The target is a PqqD family protein from the Bacteroidota/Chlorobiota group.

Target sequence: MMMRQFEVPGYAAVSDTGFVFLGNTGETFNMNELAKEIYEQFKLHKNTDDIFNYVLENYEVDRQTFERDFDDFINRLLSFGLVKEL

Starting nanobody, numbered sequentially along the chain: QVQLVESGGGLVQPGGSLRLSCAASGFIFLLGSMAWFRQAPGKEREGVSWLGSDYRTTTYVDSVKDRFTISRHNANNTVYLQMNMLKPEDTAIYYCAARDRGRKDDPSGPPTYWGQGTQVTVSS

The predicted pose of the binder on its target:
């Protein structure tokens, strides 16, 4: 599996409650707790293997289910400009 | 600004059908679960249908089993409730709800997010 990395743009402001504001467009988003946790890990340049290990260890989910939801999540983040792929 | 928005309610004859939609525009989920609840006049809010965190397992309250179908379209973050063979007792305000998946080490569980509701009236 190819290791993927993402970064959060500098104009994205993230609150402790999962509220996100894009300073460049004025767009706002609200993330659930896990989405916020993973988004913050992108700010620390964690790779997808580290993220998968974290989620599978701490949440009750099988790998196949998480892989699908994570792929959809990443595609949405990319399309909204909330992350850039490195 | 960001909220769950229900639509598709209305007045329908007994035996008719409606399809409710719940749009979570601006809400970005990872491993969240979705559900429909309803509240009839003078009654407590009750769960109607649940979509499990695997996005395949569906559960229904007995009174709607085989008549209602919950589904999700991840690309637009929308959940649907197809309601067939509607009865007067299905009359209620229907609410979309979203709930985070809790961590294994947190027994209190996460909060539930609610929409404003959409009225469904089944009347002859």
């Amino acid at each position: 599996m190819m290791m993927r990395q993402f970064e959060v743009p500098g104009y994205a402001a993230v609150s402790d409650t999962g509220f996100v504001f894009l300073g460049n467009t004025g767009e706002t988003f609200n993330m659930n707790e896990l989405a916020k946790e993973i988004y913050e890990q992108f700010k620390l340049h964690k790779n997808t293997d580290d993220i998968f290990n974290y989620v599978l260890e701490n949440y009750e989910v099988d790998r196949q289910t998480f892989e699908r939801d994570f792929d959809d999540f990443i595609n949405r983040l990319l399309s909204f400009g909330l992350v850039k792929e490195l | 600004q960001v909220q769950l928005v229900e639509s598709g309610g209305g007045l329908v004859q007994p035996g008719g059908s409606l399809r409710l939609s719940c749009a979570a525009s601006g809400f970005i989920f990872l491993l969240g679960s979705m559900a429909w609840f309803r509240q009839a006049p003078g009654k407590e809010r009750e769960g109607v249908s649940w979509l499990g965190s695997d996005y395949r397992t569906t559960t229904y309250v007995d009174s709607v089993k085989d008549r209602f179908t919950i589904s999700r379209h991840n690309a637009n973050n929308t959940v649907y409730l197809q309601m067939n063979m509607l009865k007067p007792e299905d009359t209620a305000i229907y609410y979309c709800a979203a709930r985070d998946r809790g961590r294994k080490d947190d027994p209190s569980g996460p909060p539930t997010y609610w929409g404003q509701g959409t009225q469904v009236t089944v009347s002859s």

All structures and binding outcomes here come from computational prediction, and none has been measured.

## Design 1: G32D/Y55N

The binder's Gly32 (CDR1) grazes target Asn32, and its Tyr55 (CDR2) hydrogen-bonds to target Asp69. Is G32D/Y55N predicted to bind more tightly than the starting design?

No, predicted binding is essentially unchanged, and neither mutation is kept. The new Asp32 finds no steady partner, while Asn55 only brushes target Arg68. The tyrosine's hydrogen bond seems dispensable here.

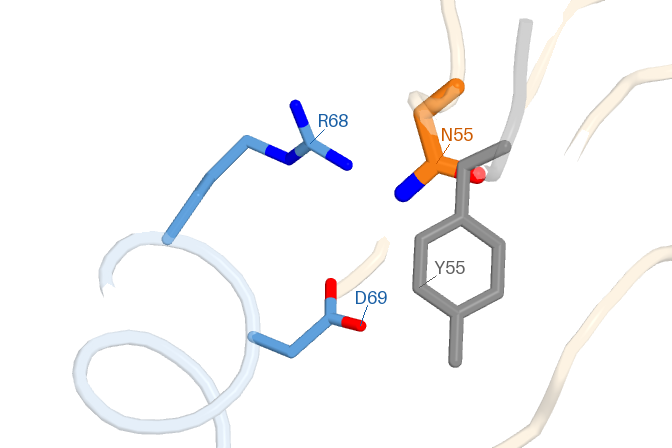
Y55N near target Arg68 and Asp69, with the old side chain gray, the new one orange and target residues blue. In every panel, a dashed line is a polar contact in that particular model; the text follows the consensus of the predictions, so the two can differ.

## Design 2: R101N/R103I

In CDR3, Arg101 hydrogen-bonds to the target's Glu60 backbone and rests on Val61. Binder Arg103 forms a salt bridge with target Glu37, hydrogen-bonds to Tyr54 and Asn58, and lies against Tyr59. Is predicted binding gained or reduced with R101N/R103I?

Reduced, and the starting design stays. No reliable pose emerges. Removing two long, positive side chains from an acidic surface is a plausible cause.

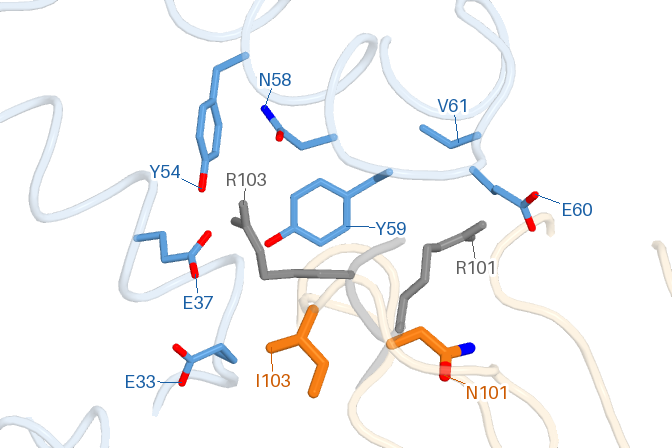
R101N/R103I near target Glu37, Tyr54 and Asn58 through Val61.

## Design 3: G26I/I28E

Binder Gly26 and Ile28, in CDR1, both make backbone hydrogen bonds to target Asn30. Ile28 also nestles among the target's Phe29, Met31, Phe73, Leu77 and Phe80. Does G26I/I28E weaken the modelled interaction?

Yes, so both are dropped. The binder cannot be placed with confidence. Burying glutamate in a hydrophobic patch is probably costly, though replacing the flexible glycine may also hurt.

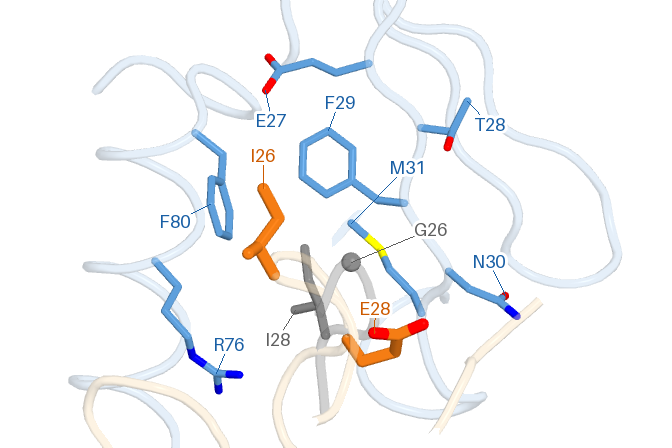
G26I/I28E, overlaid on the earlier pose, near target Phe29, Asn30, Met31 and Phe80.

## Design 4: R101K

Binder Arg101 touches the target's Glu60 backbone and Val61. Does the R101K variant lose predicted affinity?

No, it gains predicted affinity and becomes the best design so far. Lys101 keeps both contacts and also packs against target Glu60, while binder Phe27 picks up target Met31 and Asn32. Lysine may fit more easily while preserving the positive charge.

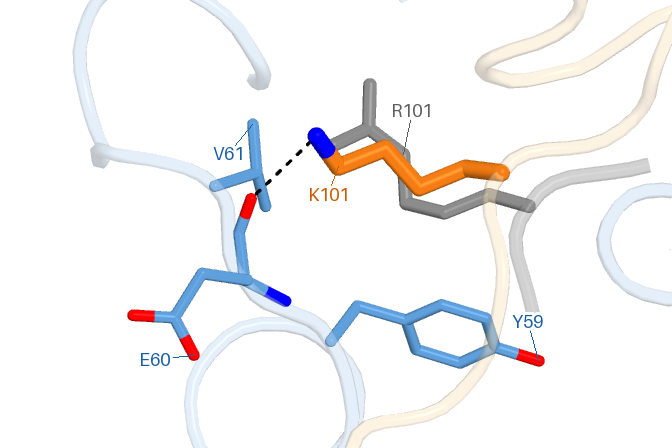
R101K beside target Tyr59, Glu60 and Val61.

## Design 5: G102R/K104L

In CDR3, Gly102 lightly touches target Tyr59. Binder Lys104 lies along target Glu57 through Glu60 and hydrogen-bonds to the backbones of Leu56, Glu57 and Asn58. Is G102R/K104L expected to bind more tightly than the best design so far?

No, predicted binding is weaker, and neither is kept. Arg102 gains a backbone bond to target Glu60, but Leu104 loses the bonds to Leu56 and Glu57. Binder Arg103 also lets go of target Asn58. These losses may outweigh the gain.

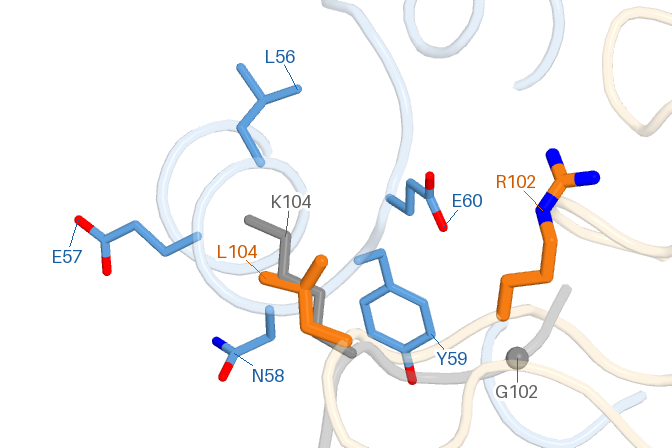
G102R/K104L along target Leu56 through Glu60.

## Design 6: K104L

Binder Lys104 reaches the backbones of target Leu56 and Glu57 at the end of a helix. Is modelled binding gained or reduced with K104L alone?

Reduced, so lysine stays. Leu104 retains the backbone bond to target Asn58 and packs against Asn58, Tyr59 and Glu60. It has no amino group to bond with the helix end, which probably matters in this pose.

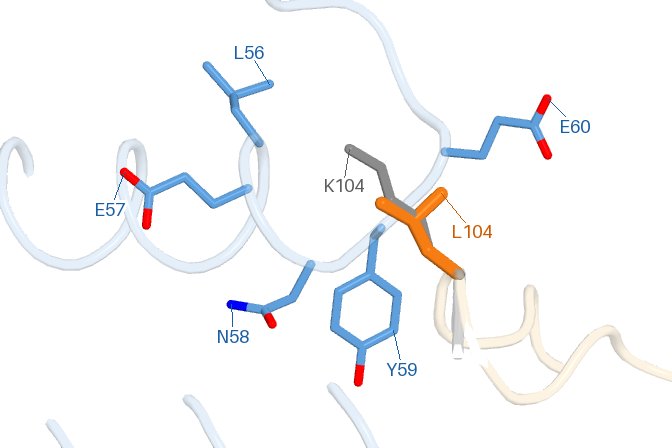
K104L beside target Leu56, Glu57, Asn58, Tyr59 and Glu60.

## Design 7: F29L/L30N

In CDR1, binder Phe29 rests on target Asn32. Binder Leu30 bonds to Asn32 through its backbone and packs against target Leu34, Ala35, Ile38, Phe66, Asp69 and Phe73. Does F29L/L30N weaken the predicted interaction?

No, the predicted interaction tightens, making this the best design so far. The pose shifts, and Leu29 takes over the hydrophobic patch at target Leu34, Ala35 and Phe73. The binder's new Asn30 hydrogen-bonds to target Asp69, Asp72 and Arg76.

Binder Gly26 and Phe27 leave target Asn30, while Ile28 gains a backbone bond to target Arg76. The pair seems to work together, with leucine covering the nonpolar surface and asparagine meeting its charged rim.

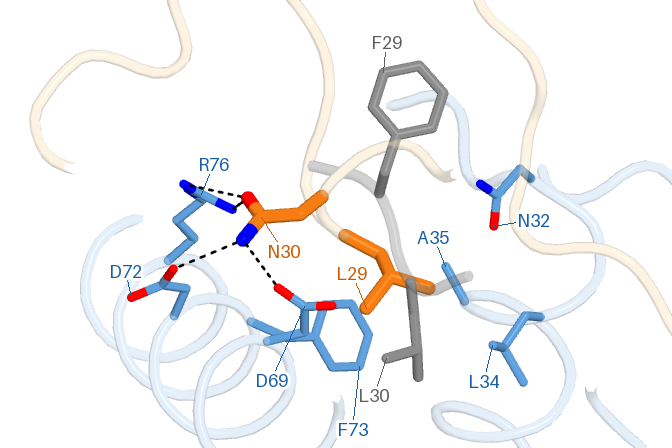
F29L/L30N, with the old binder overlaid on the new pose, near target Leu34, Asp69, Asp72, Phe73 and Arg76.

## Design 8: P107Y

Binder Pro107, in CDR3, leans on target Glu60. Does the P107Y variant lose predicted affinity?

Yes, predicted affinity falls sharply, and proline stays. Tyr107 makes no lasting contact, and binder Lys101 slips off target Val61. New hydrogen bonds elsewhere do not compensate. Proline's rigid ring may help shape the loop.

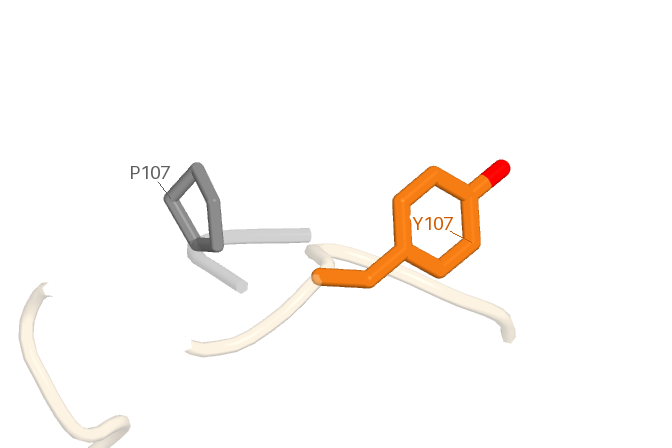
P107Y, with the old binder overlaid on the new pose and no target residue close enough to draw.

## Design 9: L29Y/G102L

Binder Leu29 covers target Leu34, Ala35 and Phe73, and binder Gly102 shares a backbone bond with target Glu60. Is L29Y/G102L predicted to bind more tightly than the best design so far?

No, predicted binding is about the same, and neither is adopted. Tyr29 gives up target Ala35 but reaches Ile38, Phe66 and Asp69, and Leu102 keeps the backbone bond. Binder Lys101 loses its packing against target Val61 and Asp69, so gains and losses may cancel.

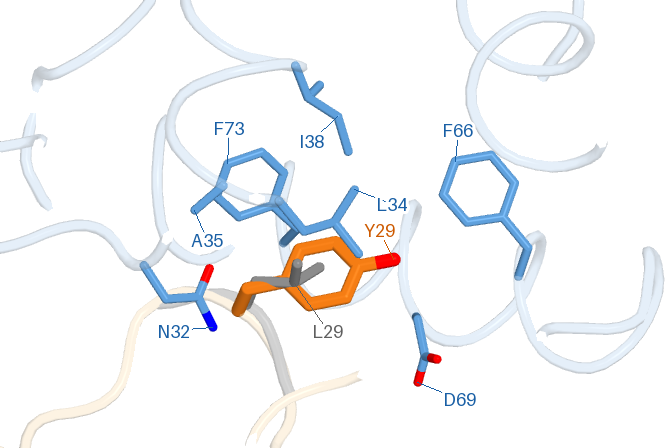
L29Y among target Leu34, Ala35, Ile38, Phe66, Asp69 and Phe73.

## Design 10: R56Y/K104L

Binder Arg56, in CDR2, forms a salt bridge with target Asp62. Binder Lys104 lies along target Glu57 through Glu60, bonding to the Leu56 and Asn58 backbones. Is predicted binding gained or reduced with R56Y/K104L?

Gained, and this becomes the best design so far. Tyr56 has no steady contact, and Leu104 holds target Asn58 through Glu60 much as in design 6. Binder Asp54 now packs against target Asp62, and binder Lys101 against target Phe66.

These contacts do not fully explain the gain. K104L alone was unfavorable before the pose shifted, so its effect may depend on context, or R56Y may outweigh its cost.

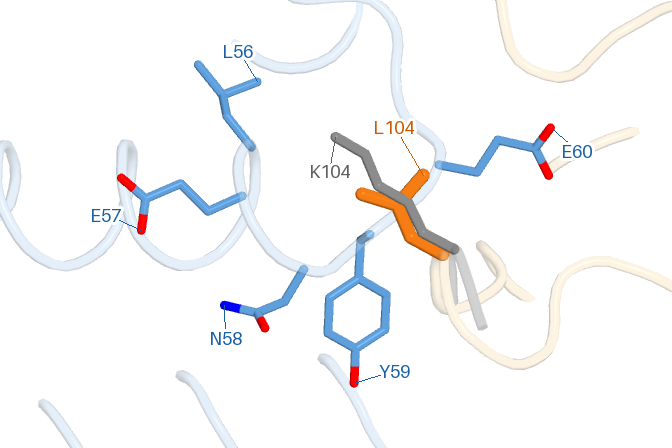
K104L next to target Leu56 through Glu60.

## Design 11: K101Y/S108E

Binder Lys101 now lies against target Leu34, Val61 and Phe66 and forms a salt bridge with Asp69. Binder Ser108, also in CDR3, has no stable contact. Does K101Y/S108E weaken the modelled interaction?

Yes, severely, and both are discarded. No dependable pose is found. Tyrosine cannot make the salt bridge, and the added glutamate may be repelled by the acidic target surface.

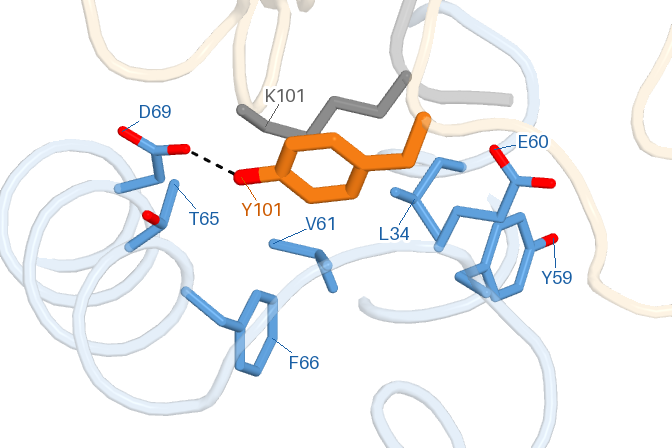
K101Y near target Leu34, Val61, Phe66 and Asp69.

## Design 12: L29W/D54N

Binder Leu29 sits on target Leu34, Ala35 and Phe73. Binder Asp54, in CDR2, touches target Asp62 and makes a backbone hydrogen bond to Thr65. Does the L29W/D54N variant lose predicted affinity?

Yes, a great deal, so neither is kept. Its placement is uncertain. Tryptophan may fit the patch poorly, although tyrosine was accommodated, or the loss of Asp54 may disturb CDR2.

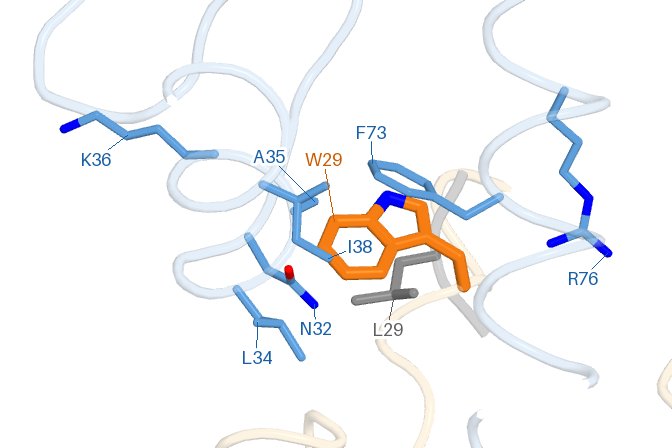
L29W, overlaid on the earlier pose, near target Leu34, Ala35, Ile38 and Phe73.

## Design 13: G109S

Binder Gly109, in CDR3, makes no steady contact with the target. Is G109S expected to bind more tightly than the best design so far?

No, predicted binding is far weaker, with no trustworthy pose, and glycine stays. Contacts offer no explanation. The loop may need a backbone shape that glycine adopts most easily.

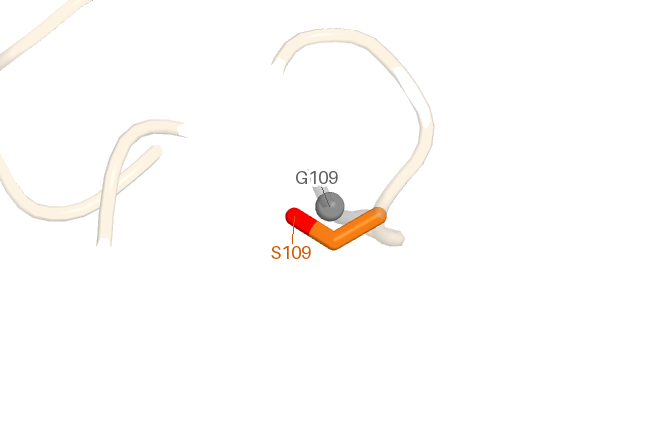
G109S, overlaid on the earlier pose, with no target residue near enough to draw.

## Design 14: L29M/D54T

Binder Leu29 contacts target Leu34, Ala35 and Phe73, while binder Asp54 meets target Asp62 and Thr65. Is modelled binding gained or reduced with L29M/D54T?

Greatly reduced, and both are dropped. The pose is unresolved. Methionine is a mild substitute for leucine, so suspicion falls on losing Asp54, as also happened in design 12. Neither design separates the two positions, however.

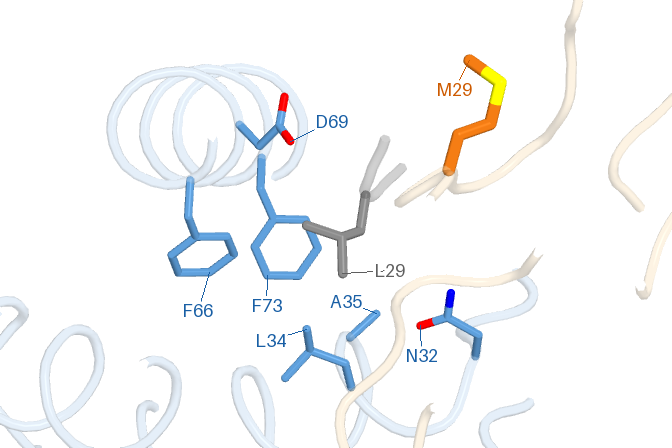
L29M, overlaid on the earlier pose, near target Leu34, Ala35, Phe66 and Phe73.

## Design 15: F27Y/N30Q

In CDR1, binder Phe27 just brushes target Arg76, and binder Asn30 hydrogen-bonds to target Asp69, Asp72 and Arg76. Does F27Y/N30Q weaken the predicted interaction?

Yes, substantially, and neither is retained. No convincing pose appears. Glutamine's extra length may misplace the amide among its partners, though the tyrosine could contribute.

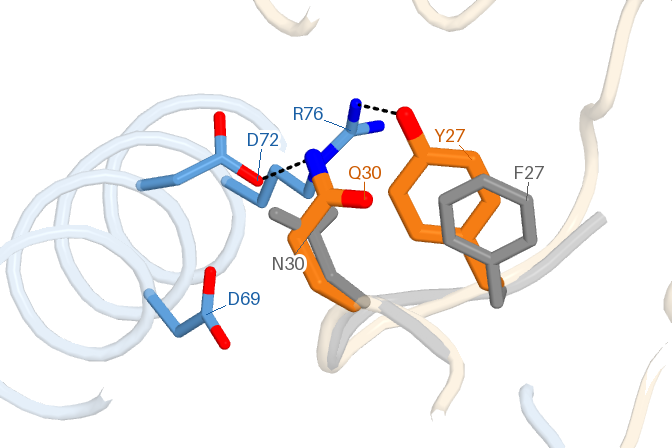
F27Y/N30Q near target Asp69, Asp72 and Arg76.

## Design 16: N30P/P107I

Binder Asn30 bonds to target Asp69, Asp72 and Arg76, while binder Pro107 now has no lasting contact. Does the N30P/P107I variant lose predicted affinity?

Yes, the predicted loss is large, and both are rejected. The binder has no well-defined position. Proline at 30 cannot donate hydrogen bonds, and removing Pro107 may unsettle CDR3, as suspected in design 8.

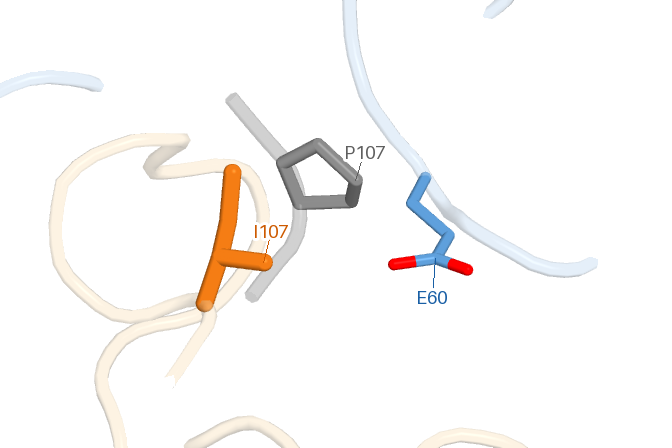
N30P/P107I, overlaid on the earlier pose and centered on position 107 near target Glu60.

## What the predictions favor

The best overall is design 10, carrying F29L/L30N/R56Y/R101K/K104L. It is predicted to bind far better than the starting nanobody, with moderate confidence in its interface.

Final sequence: QVQLVESGGGLVQPGGSLRLSCAASGFILNLGSMAWFRQAPGKEREGVSWLGSDYYTTTYVDSVKDRFTISRHNANNTVYLQMNMLKPEDTAIYYCAARDKGRLDDPSGPPTYWGQGTQVTVSS

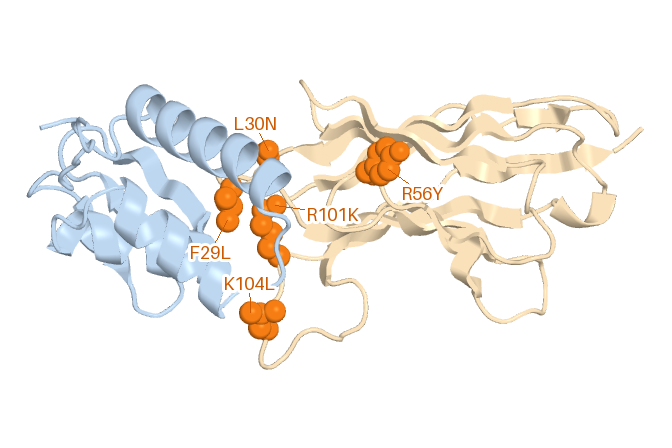
The final complex, with the target pale blue, the binder pale orange and the changed side chains as orange spheres.

In CDR1, the predictions favor hydrophobic side chains at 28 and 29. Ile28 covers target Phe29, Met31, Phe73 and Leu77, and Leu29 covers target Leu34, Ala35 and Phe73. A short polar asparagine at 30 suits the target's Asp69, Asp72 and Arg76. In CDR2, aspartate at 54, against target Asp62 and Thr65, appears worth keeping.

In CDR3, they favor long, positive side chains, with Lys101 pairing with target Asp69 and Arg103 with target Glu37. Binder Asp100 hydrogen-bonds to target Asn32, and positions 102 and 104 hold target Glu60 and Asn58 through the backbone. Leucine at 104 is favored only in the shifted pose alongside Tyr56.

The predictions argue against replacing Pro107 or Gly109, even though neither steadily touches the target in the final design. With less certainty, since these mutations came in pairs, they also discourage charge at 28, glutamine or proline at 30, and removing the positive charges at 101 and 103.